A phenylalanine on a helix of the transposase endonuclease subunit TnsA marked the site studied here, where helices met a strand amid charged side chains. The binder was a nanobody, with residues numbered sequentially along each chain. All structures and binding outcomes were computational estimates, and none was measured.

Target: MAGFESILEKEFLLLLDFDESVERFEVQEVTIPVPGVPKGYTPDVLIYYKPNPLTGEIPAPLLTEVKHTDDLERNREKYKTKFALADEYASEHGWEFRITTQVDIRTKRLQNIKFLREYRNIQPDENDRHQLISIATSYNSEFRLKDILQRLASNDDAQLHWLPVIWHAILKKDLIADWDQLIDYHTLLRLSPGA

Starting nanobody: QVQLVESGGGLVQSGDSLRLSCTASGRTGNIYLRGWYRQAPGKRRELVADINIEGSTNYADSVKGRFTISRDNTKDTVYLQMNSLKPEDTAVYYCNAASYTSSGDYWGKGTQVTVSS

Predicted complex (target, then binder):
Amino acid sequence: MAGFESILEKEFLLLLDFDESVERFEVQEVTIPVPGVPKGYTPDVLIYYKPNPLTGEIPAPLLTEVKHTDDLERNREKYKTKFALADEYASEHGWEFRITTQVDIRTKRLQNIKFLREYRNIQPDENDRHQLISIATSYNSEFRLKDILQRLASNDDAQLHWLPVIWHAILKKDLIADWDQLIDYHTLLRLSPGA
Amino acid sequence: QVQLVESGGGLVQSGDSLRLSCTASGRTGNIYLRGWYRQAPGKRRELVADINIEGSTNYADSVKGRFTISRDNTKDTVYLQMNSLKPEDTAVYYCNAASYTSSGDYWGKGTQVTVSS
């Protein structure tokens, strides 16, 4: 693994991989000429978005540089010319240019993704998925994860069976949770309307 | 490119509260809202409160314990909650944002706060 920014960049890419609003992203796609810098400036990521589900409009692509806040503060004058050129370049292409930092990246959402990602590619039994959705339907509103788990599982061994099914359902958005809070047994869930 | 618009000022009585808002519009991706300054007639513009990128706050001694700065990055908005207002707080309040793509800061046009005794 490369240095400190390299780790933060990988964490950002992990967020993008789980972001349903993202159509695709390209790493180091664009090189912008900078006076006195022979190699130019290549921002870290270019992000393309899916249509907004409420408006149908496609947000402008985002050209972004990942930097730690300490680096930005120390090197603000050093970076301003290349960031100004990138901002202008993005504007000319109908894109946005933005600096992304660890404040944007290292969130409870990232912690949840790091925890839940191993359940993304499991293959829950379809009968189990159906049973989960059936019981979730019986609630008129929100319910705690622990409450639906207790209805699904009669003992500790059964809980081991059902937890992966529930984690997978949260990842697939069949069950909606607030990803800005740590996801655990006390998490409030609701059934997705399309489930 | 970027415009800062303050709102929430007005005329109030000593002891009252006001909440100022400053919303950035335009190409906001490379600025961060830094905080609030004020300028009373015949005086220099002075810092009231600021908030850094990480959320750490700093207040002028004259407003500590009475004013609270906060920021909502999803709305590109910074707030100043002003409690226990005094006539000495009478000023035009200006929003400030830093830029990582230019040498200068951005300033709003200001909002008047007048506190009568």
């Amino acid at each position: 693994m490369a240095g400190f920014e390299s780790i933060l960049e990988k964490e950002f890419l992990l967020l993008l991989d789980f972001d349903e609003s993202v159509e695709r992203f390209e790493v180091q796609e664009v090189t912008i000429p900078v006076p006195g810098v022979p190699k130019g400036y290549t921002p870290d990521v270019l992000i393309y978005y899916k249509p907004n589900p409420l408006t149908g409009e496609i947000p402008a692509p985002l050209l972004t540089e990942v930097k730690h806040t300490d680096d930005l503060e120390r090197n603000r004058e050093k970076y301003k010319t290349k960031f100004a050129l990138a901002d202008e370049y993005a504007s000319e292409h109908g894109w946005e240019f933005r600096i992304t930092t660890q404040v944007d990246i290292r969130t409870k959402r990232l912690q949840n993704i790091k925890f839940l990602r191993e359940y993304r590619n499991i293959q829950p039994d379809e009968n189990d998925r159906h049973q989960l959705i059936s019981i979730a339907t019986s609630y008129n509103s929100e319910f705690r994860l622990k409450d639906i788990l207790q209805r699904l599982a009669s003992n500790d061994d059964a809980q081991l069976h059902w937890l992966p099914v529930i984690w997978h359902a949260i990842l697939k958005k069949d069950l909606i949770a607030d990803w800005d809070q740590l996801i655990d047994y006390h998490t409030l869930l609701r059934l997705s309307p399309g489930a | 490119q970027v415009q800062l618009v303050e709102s929430g000022g007005g005329l109030v009585q000593s002891g009252d509260s006001l909440r100022l808002s400053c919303t950035a519009s335009g190409r906001t991706g490379n600025i961060y809202l830094r905080g609030w300054y004020r300028q009373a007639p015949g005086k220099r513009r002075e810092l009231v409160a600021d908030i850094n990128i990480e959320g750490s706050t700093n207040y002028a001694d004259s407003v500590k314990g009475r004013f609270t700065i906060s920021r909502d990055n999803t709305k590109d908005t910074v707030y100043l909650q002003m409690n226990s207002l005094k006539p000495e707080d009478t000023a035009v309040y200006y929003c400030n944002a830093a830029s990582y793509t230019s040498s200068g800061d951005y300033w709003g046009k200001g909002t008047q706060v007048t506190v009568s005794s």

According to the prediction, the Gly29Ser/Tyr32Arg variant bound better than the starting nanobody. In CDR1, Tyr32 had only grazed target Glu73, whereas Arg32 formed a salt bridge with it. Ser29 extended a faint contact with target Arg98 to neighboring Glu96 and Phe97. Either swap could have helped, and both entered the working design.

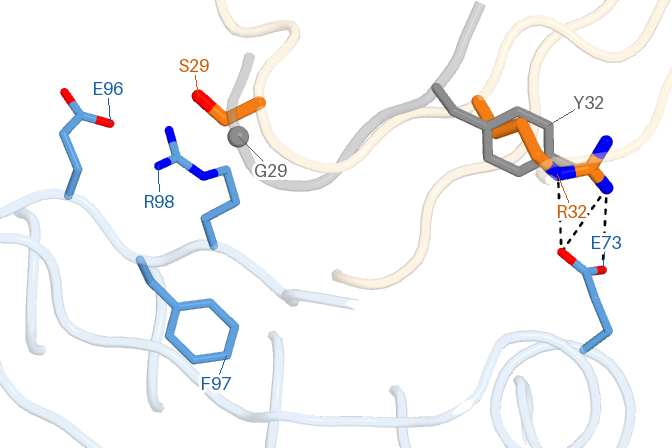
Gly29Ser/Tyr32Arg, with old side chains in gray, new ones in orange, and target Glu73, Glu96, Phe97 and Arg98 in blue. The close-ups each come from a single predicted structure, whose polar contacts are dashed; a bond that most other predictions lack is treated as absent in the text.

Variant Thr101His was predicted to lower affinity sharply. In CDR3, Thr101 had rested against target Phe83, Asp87 and Phe97. With histidine the binder could not be placed reliably, perhaps because the ring was too bulky there. Threonine stayed.

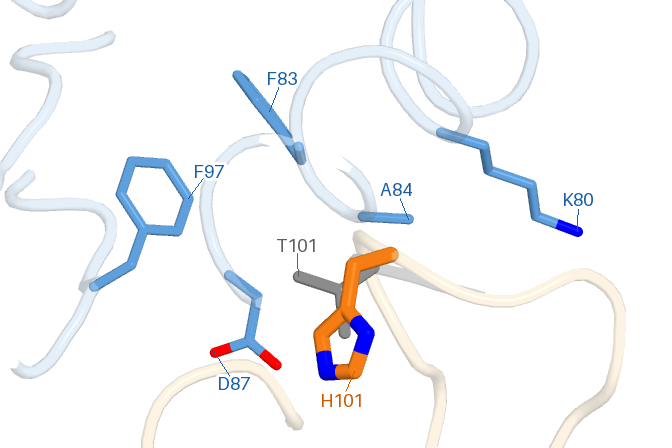
Thr101His beside target Phe83, Asp87 and Phe97.

For Glu54Lys, the computed effect on binding was unfavorable. In CDR2, Glu54 had lain against target Thr69 and hydrogen-bonded to it and Gln102, despite the like charge of nearby Asp70. Lysine exchanged these contacts for a salt bridge with Asp70, apparently a poor trade, and was dropped.

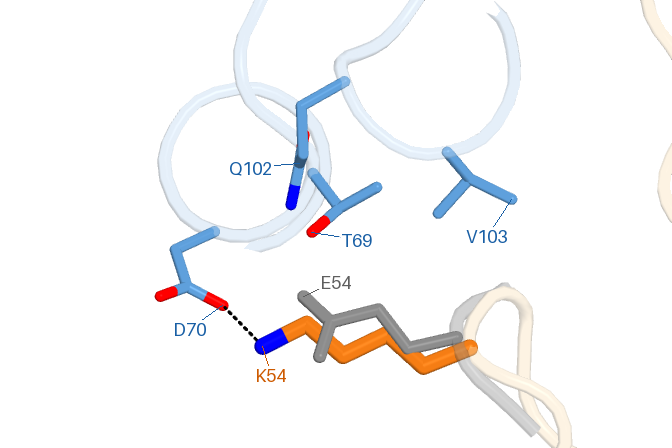
Glu54Lys beside target Thr69, Asp70 and Gln102.

With Ala98Ser/Ser103Ala in CDR3, the binder was expected to underperform the working design. Both positions only skimmed the target, near Arg76 and Lys80, before and after. Elsewhere, binder Ser102 gained a backbone hydrogen bond to target Arg76, but binder Tyr100 lost its packing there and its hydrogen bond to target Glu73. Those losses may have outweighed the gain, and neither swap was kept.

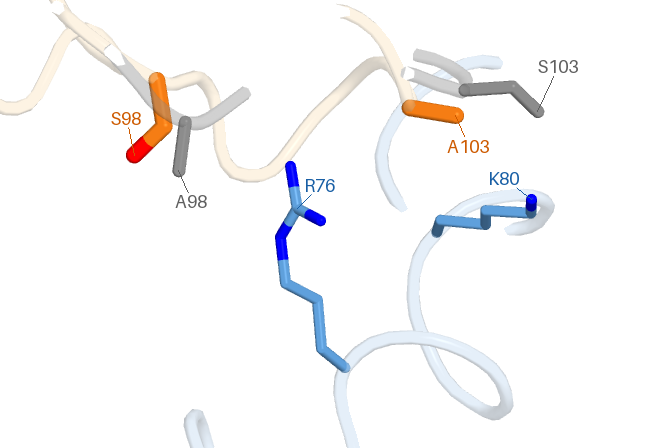
Ala98Ser/Ser103Ala beside target Arg76 and Lys80.

The prediction had Leu33Arg binding better than the working design. Neither side chain at this CDR1 position touched the target consistently. Binder Ser29 and Asn30 gained packing against target Arg98, while binder Arg32 replaced Arg34 close to the positive charge of target Arg76. Hydrogen bonds from the binder's Ser99 backbone to Arg76 and from its Tyr100 to target Glu73 disappeared. These mixed changes did not readily explain the gain. Arg33 was carried forward.

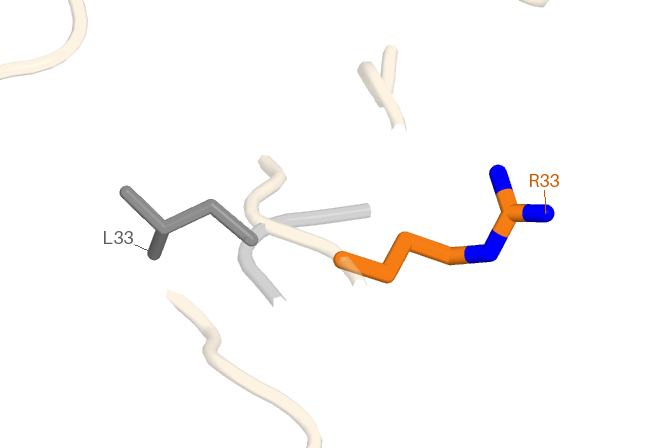
Leu33Arg, with no target residue near enough to draw.

Variant Tyr100Val was modelled as strongly affinity-lowering. The CDR3 tyrosine had packed against the hydrophobic target residues Leu72 and Ile99. Valine was also hydrophobic but probably too short to reach them, and no dependable complex emerged. Tyrosine was retained.

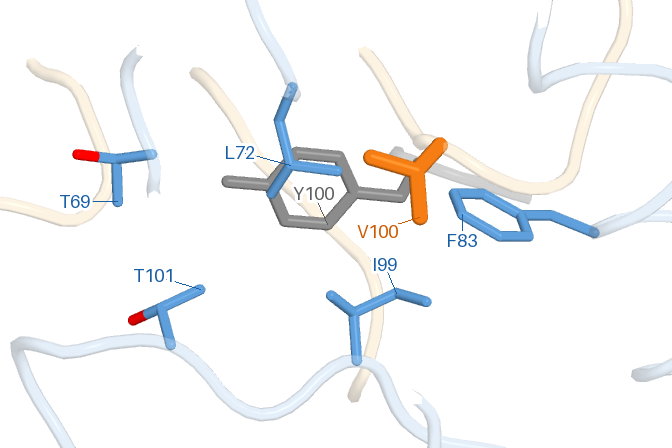
Tyr100Val beside target Leu72, Phe83 and Ile99.

For Tyr100Arg/Thr101Val, the predicted effect was very unfavorable. The original pair had covered target Leu72, Ile99, Phe83, Asp87 and Phe97, while the variant had no convincing placement. Arginine's charge plausibly suited the hydrophobic surface poorly, though this variant alone could not separate the swaps. The pair was set aside.

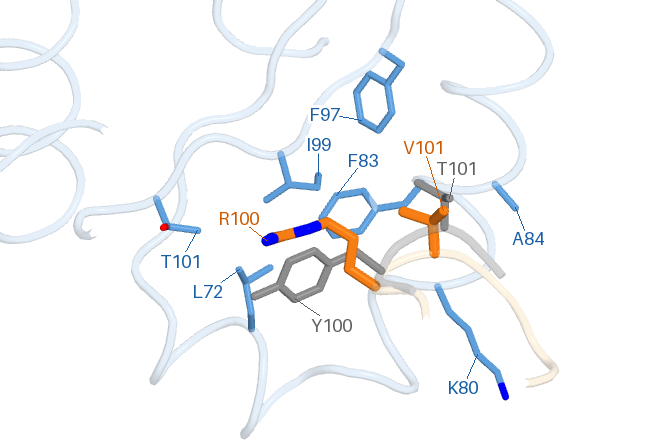
Tyr100Arg/Thr101Val laid onto the earlier design's pose, beside target Leu72, Phe83, Phe97 and Ile99.

With Tyr100Ser in place, modelled binding fell far below that of the working design. Serine kept a hydroxyl but lacked the ring that had met target Leu72 and Ile99, and the binder's position became uncertain. Together with the valine result, this suggested a need for a large aromatic surface. Tyr100 remained.

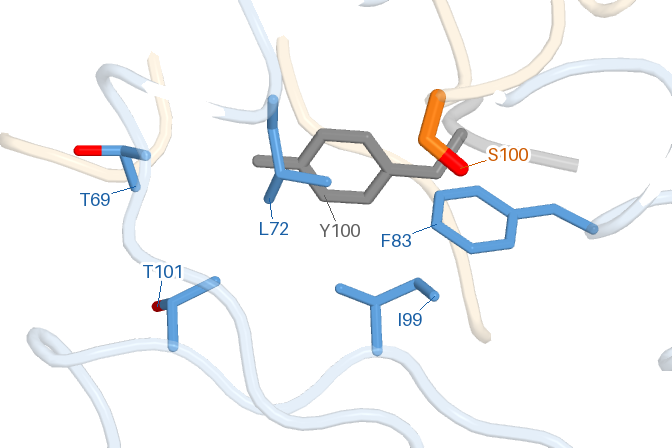
Tyr100Ser laid onto the earlier design's pose, beside target Leu72, Phe83 and Ile99.

According to the prediction, Arg32Tyr/Thr101Val bound better than the working design. Binder Arg32 had by now been lying against target Arg76, positive beside positive. Restoring tyrosine preserved the packing, removed the like charge and added a hydrogen bond to Arg76. Val101 touched target Phe83, Asp87 and Phe97 as threonine had, with a methyl in place of the hydroxyl that may have suited the two rings. Both swaps were kept, their separate contributions unknown. The result also pointed to arginine as the likely problem in Tyr100Arg/Thr101Val.

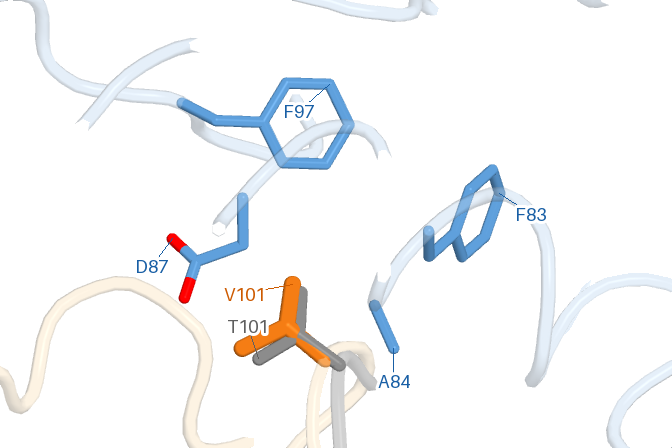
Thr101Val beside target Phe83, Asp87 and Phe97.

Variant Asn30Lys/Val101Trp was computed to weaken binding greatly. In CDR1, Asn30 had hydrogen-bonded to the backbone of target Phe97 and Ile99, a job suited to an amide that can both donate and accept. Lysine could only donate, and tryptophan added much bulk where valine had met target Phe83. No trustworthy pose was available to apportion the loss, and both were discarded.

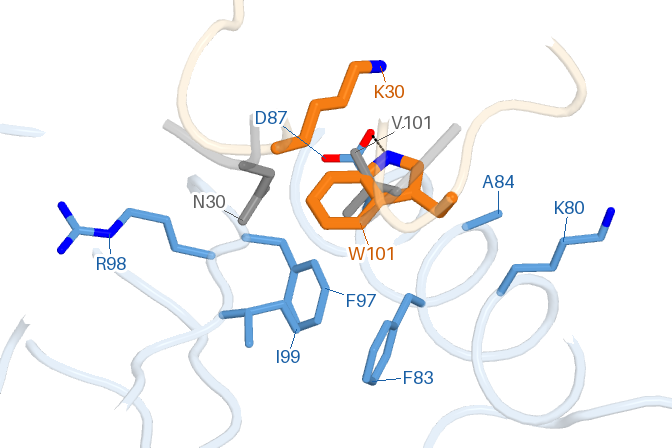
Asn30Lys/Val101Trp beside target Phe83, Phe97, Arg98 and Ile99.

For Tyr32Ser/Ser103Tyr, the modelled effect on binding was unfavorable. Ser32 lost tyrosine's hydrogen bond and packing with target Arg76. Tyr103 turned a glancing contact into packing against target Lys80 and Ala84, plus a backbone hydrogen bond to Lys80. Binder Arg33 and Asp105 also gained salt bridges to target Glu73 and Arg76, respectively. Losing Tyr32 may have cost more than all these additions supplied, and the working design stood.

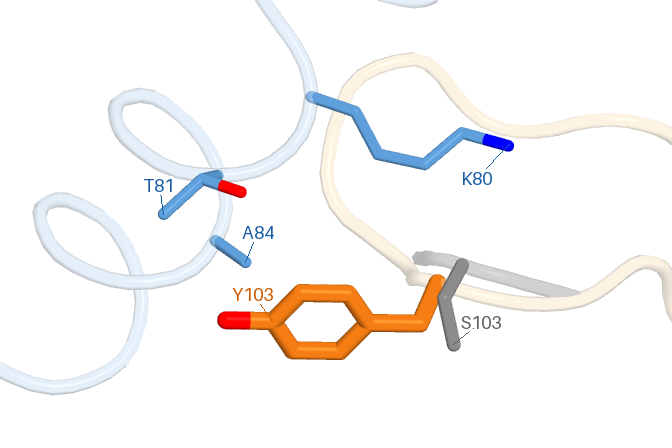
Ser103Tyr beside target Lys80, Thr81 and Ala84.

With Tyr100Arg/Ser103Tyr in place, the binder was predicted to trail the working design badly. It could not be positioned with confidence, so any new contacts were unknown. Ser103 had merely brushed target Lys80, and removing Tyr100 from target Leu72 and Ile99 seemed the likelier main cause. Neither swap was adopted.

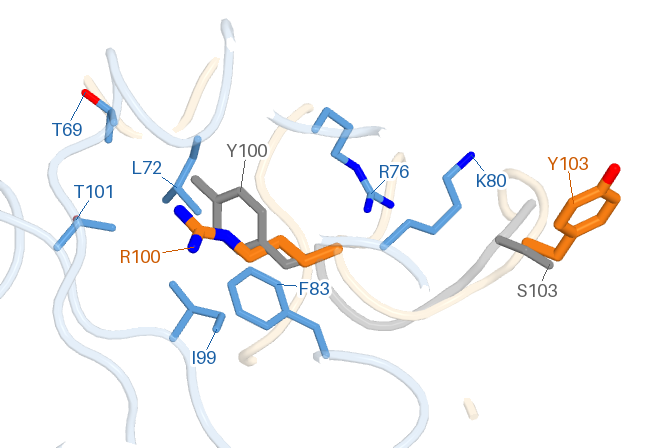
Tyr100Arg/Ser103Tyr laid onto the earlier design's pose, beside target Leu72, Arg76, Lys80 and Ile99.

The prediction had Val101Trp alone binding far worse than the working design. Tryptophan kept valine's partners, reached target Lys80, Ala84 and Ile99, and hydrogen-bonded to target Asp87. However, binder Asn30 lost its bonds to the backbone of target Phe97 and Ile99. The large ring seemed to win its contacts by displacing CDR1 from the strand. Valine stayed.

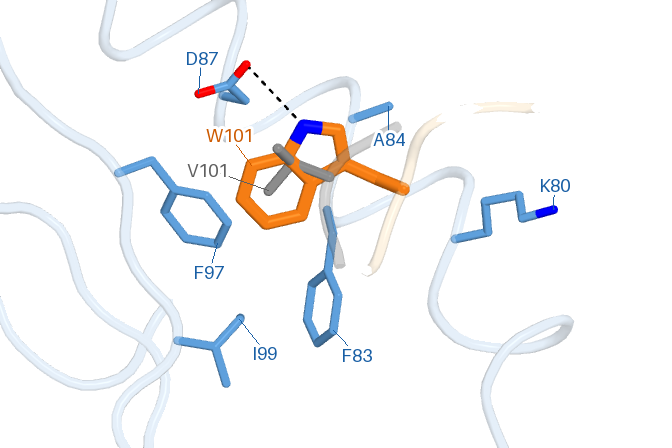
Val101Trp beside target Lys80, Phe83, Asp87, Phe97 and Ile99.

Variant Arg27Lys/Tyr32Val was predicted to be strongly affinity-lowering. In CDR1, the broad charged group of Arg27 had bridged target Asp87 and Glu96, but lysine reached only Asp87. Val32 gave up tyrosine's hold on target Arg76. New packing of binder Asn30 against target Arg98 and a salt bridge from binder Arg33 to target Glu73 apparently did not compensate. Either swap could have been responsible, and both were dropped.

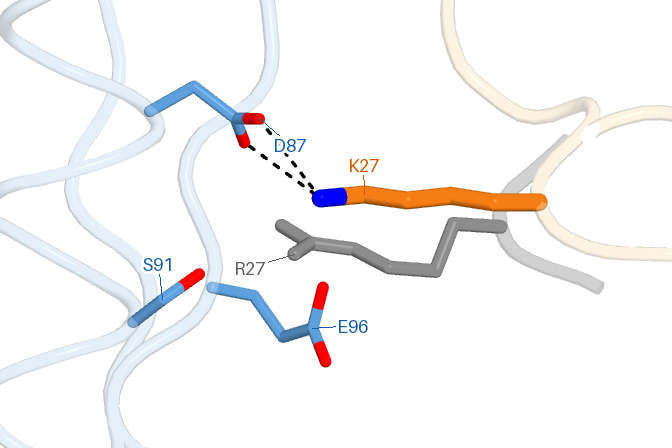
Arg27Lys beside target Asp87, Ser91 and Glu96.

For Glu54Ala/Tyr100Trp, the computed effect was unfavorable. Ala54 removed the like charge near target Asp70 but lost the hydrogen bond and packing with Thr69, leaving a faint touch on target Val103. Trp100 still met target Leu72 and Ile99 and added Glu73, while binder Arg27 lost its salt bridge to target Glu96. The decline was milder than with other replacements of Tyr100, consistent with an aromatic preference, though neither swap was isolated. The pair was not kept.

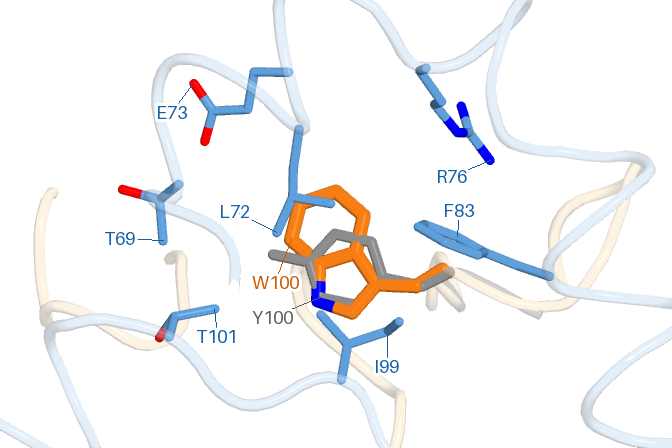
Tyr100Trp beside target Leu72, Glu73, Arg76 and Ile99.

The best design overall carried Gly29Ser/Leu33Arg/Thr101Val, with position 32 back at its original tyrosine. It was predicted to bind far better than the start, with moderate confidence in the modelled interface.

Final nanobody: QVQLVESGGGLVQSGDSLRLSCTASGRTSNIYRRGWYRQAPGKRRELVADINIEGSTNYADSVKGRFTISRDNTKDTVYLQMNSLKPEDTAVYYCNAASYVSSGDYWGKGTQVTVSS

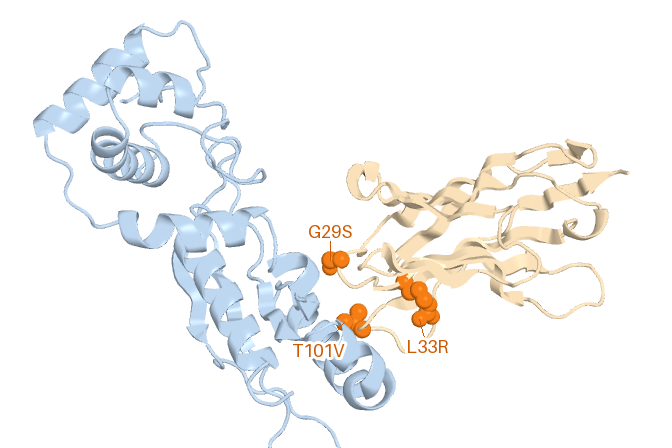
The final complex, with the target in pale blue, the binder in pale orange and the Gly29Ser/Leu33Arg/Thr101Val side chains as orange spheres.

The predictions favored a CDR3 with an aromatic residue at 100, preferably tyrosine, against target Leu72 and Ile99, and a compact one such as valine at 101 against target Phe83 and Phe97. In CDR1, they favored Arg27 spanning target Asp87 and Glu96, the Asn30 amide on the target strand's backbone, and Tyr32 against target Arg76, although the evidence for these came largely from paired swaps. Binder Ser29 lay against target Arg98, and binder Arg33 appeared to help indirectly. In CDR2, Glu54 bonded to target Thr69 fared better than a lysine paired with Asp70. The predictions disfavored small or charged residues at binder position 100, bulky rings at 101, and extra contacts gained at the expense of the hydrogen bonds to the target strand.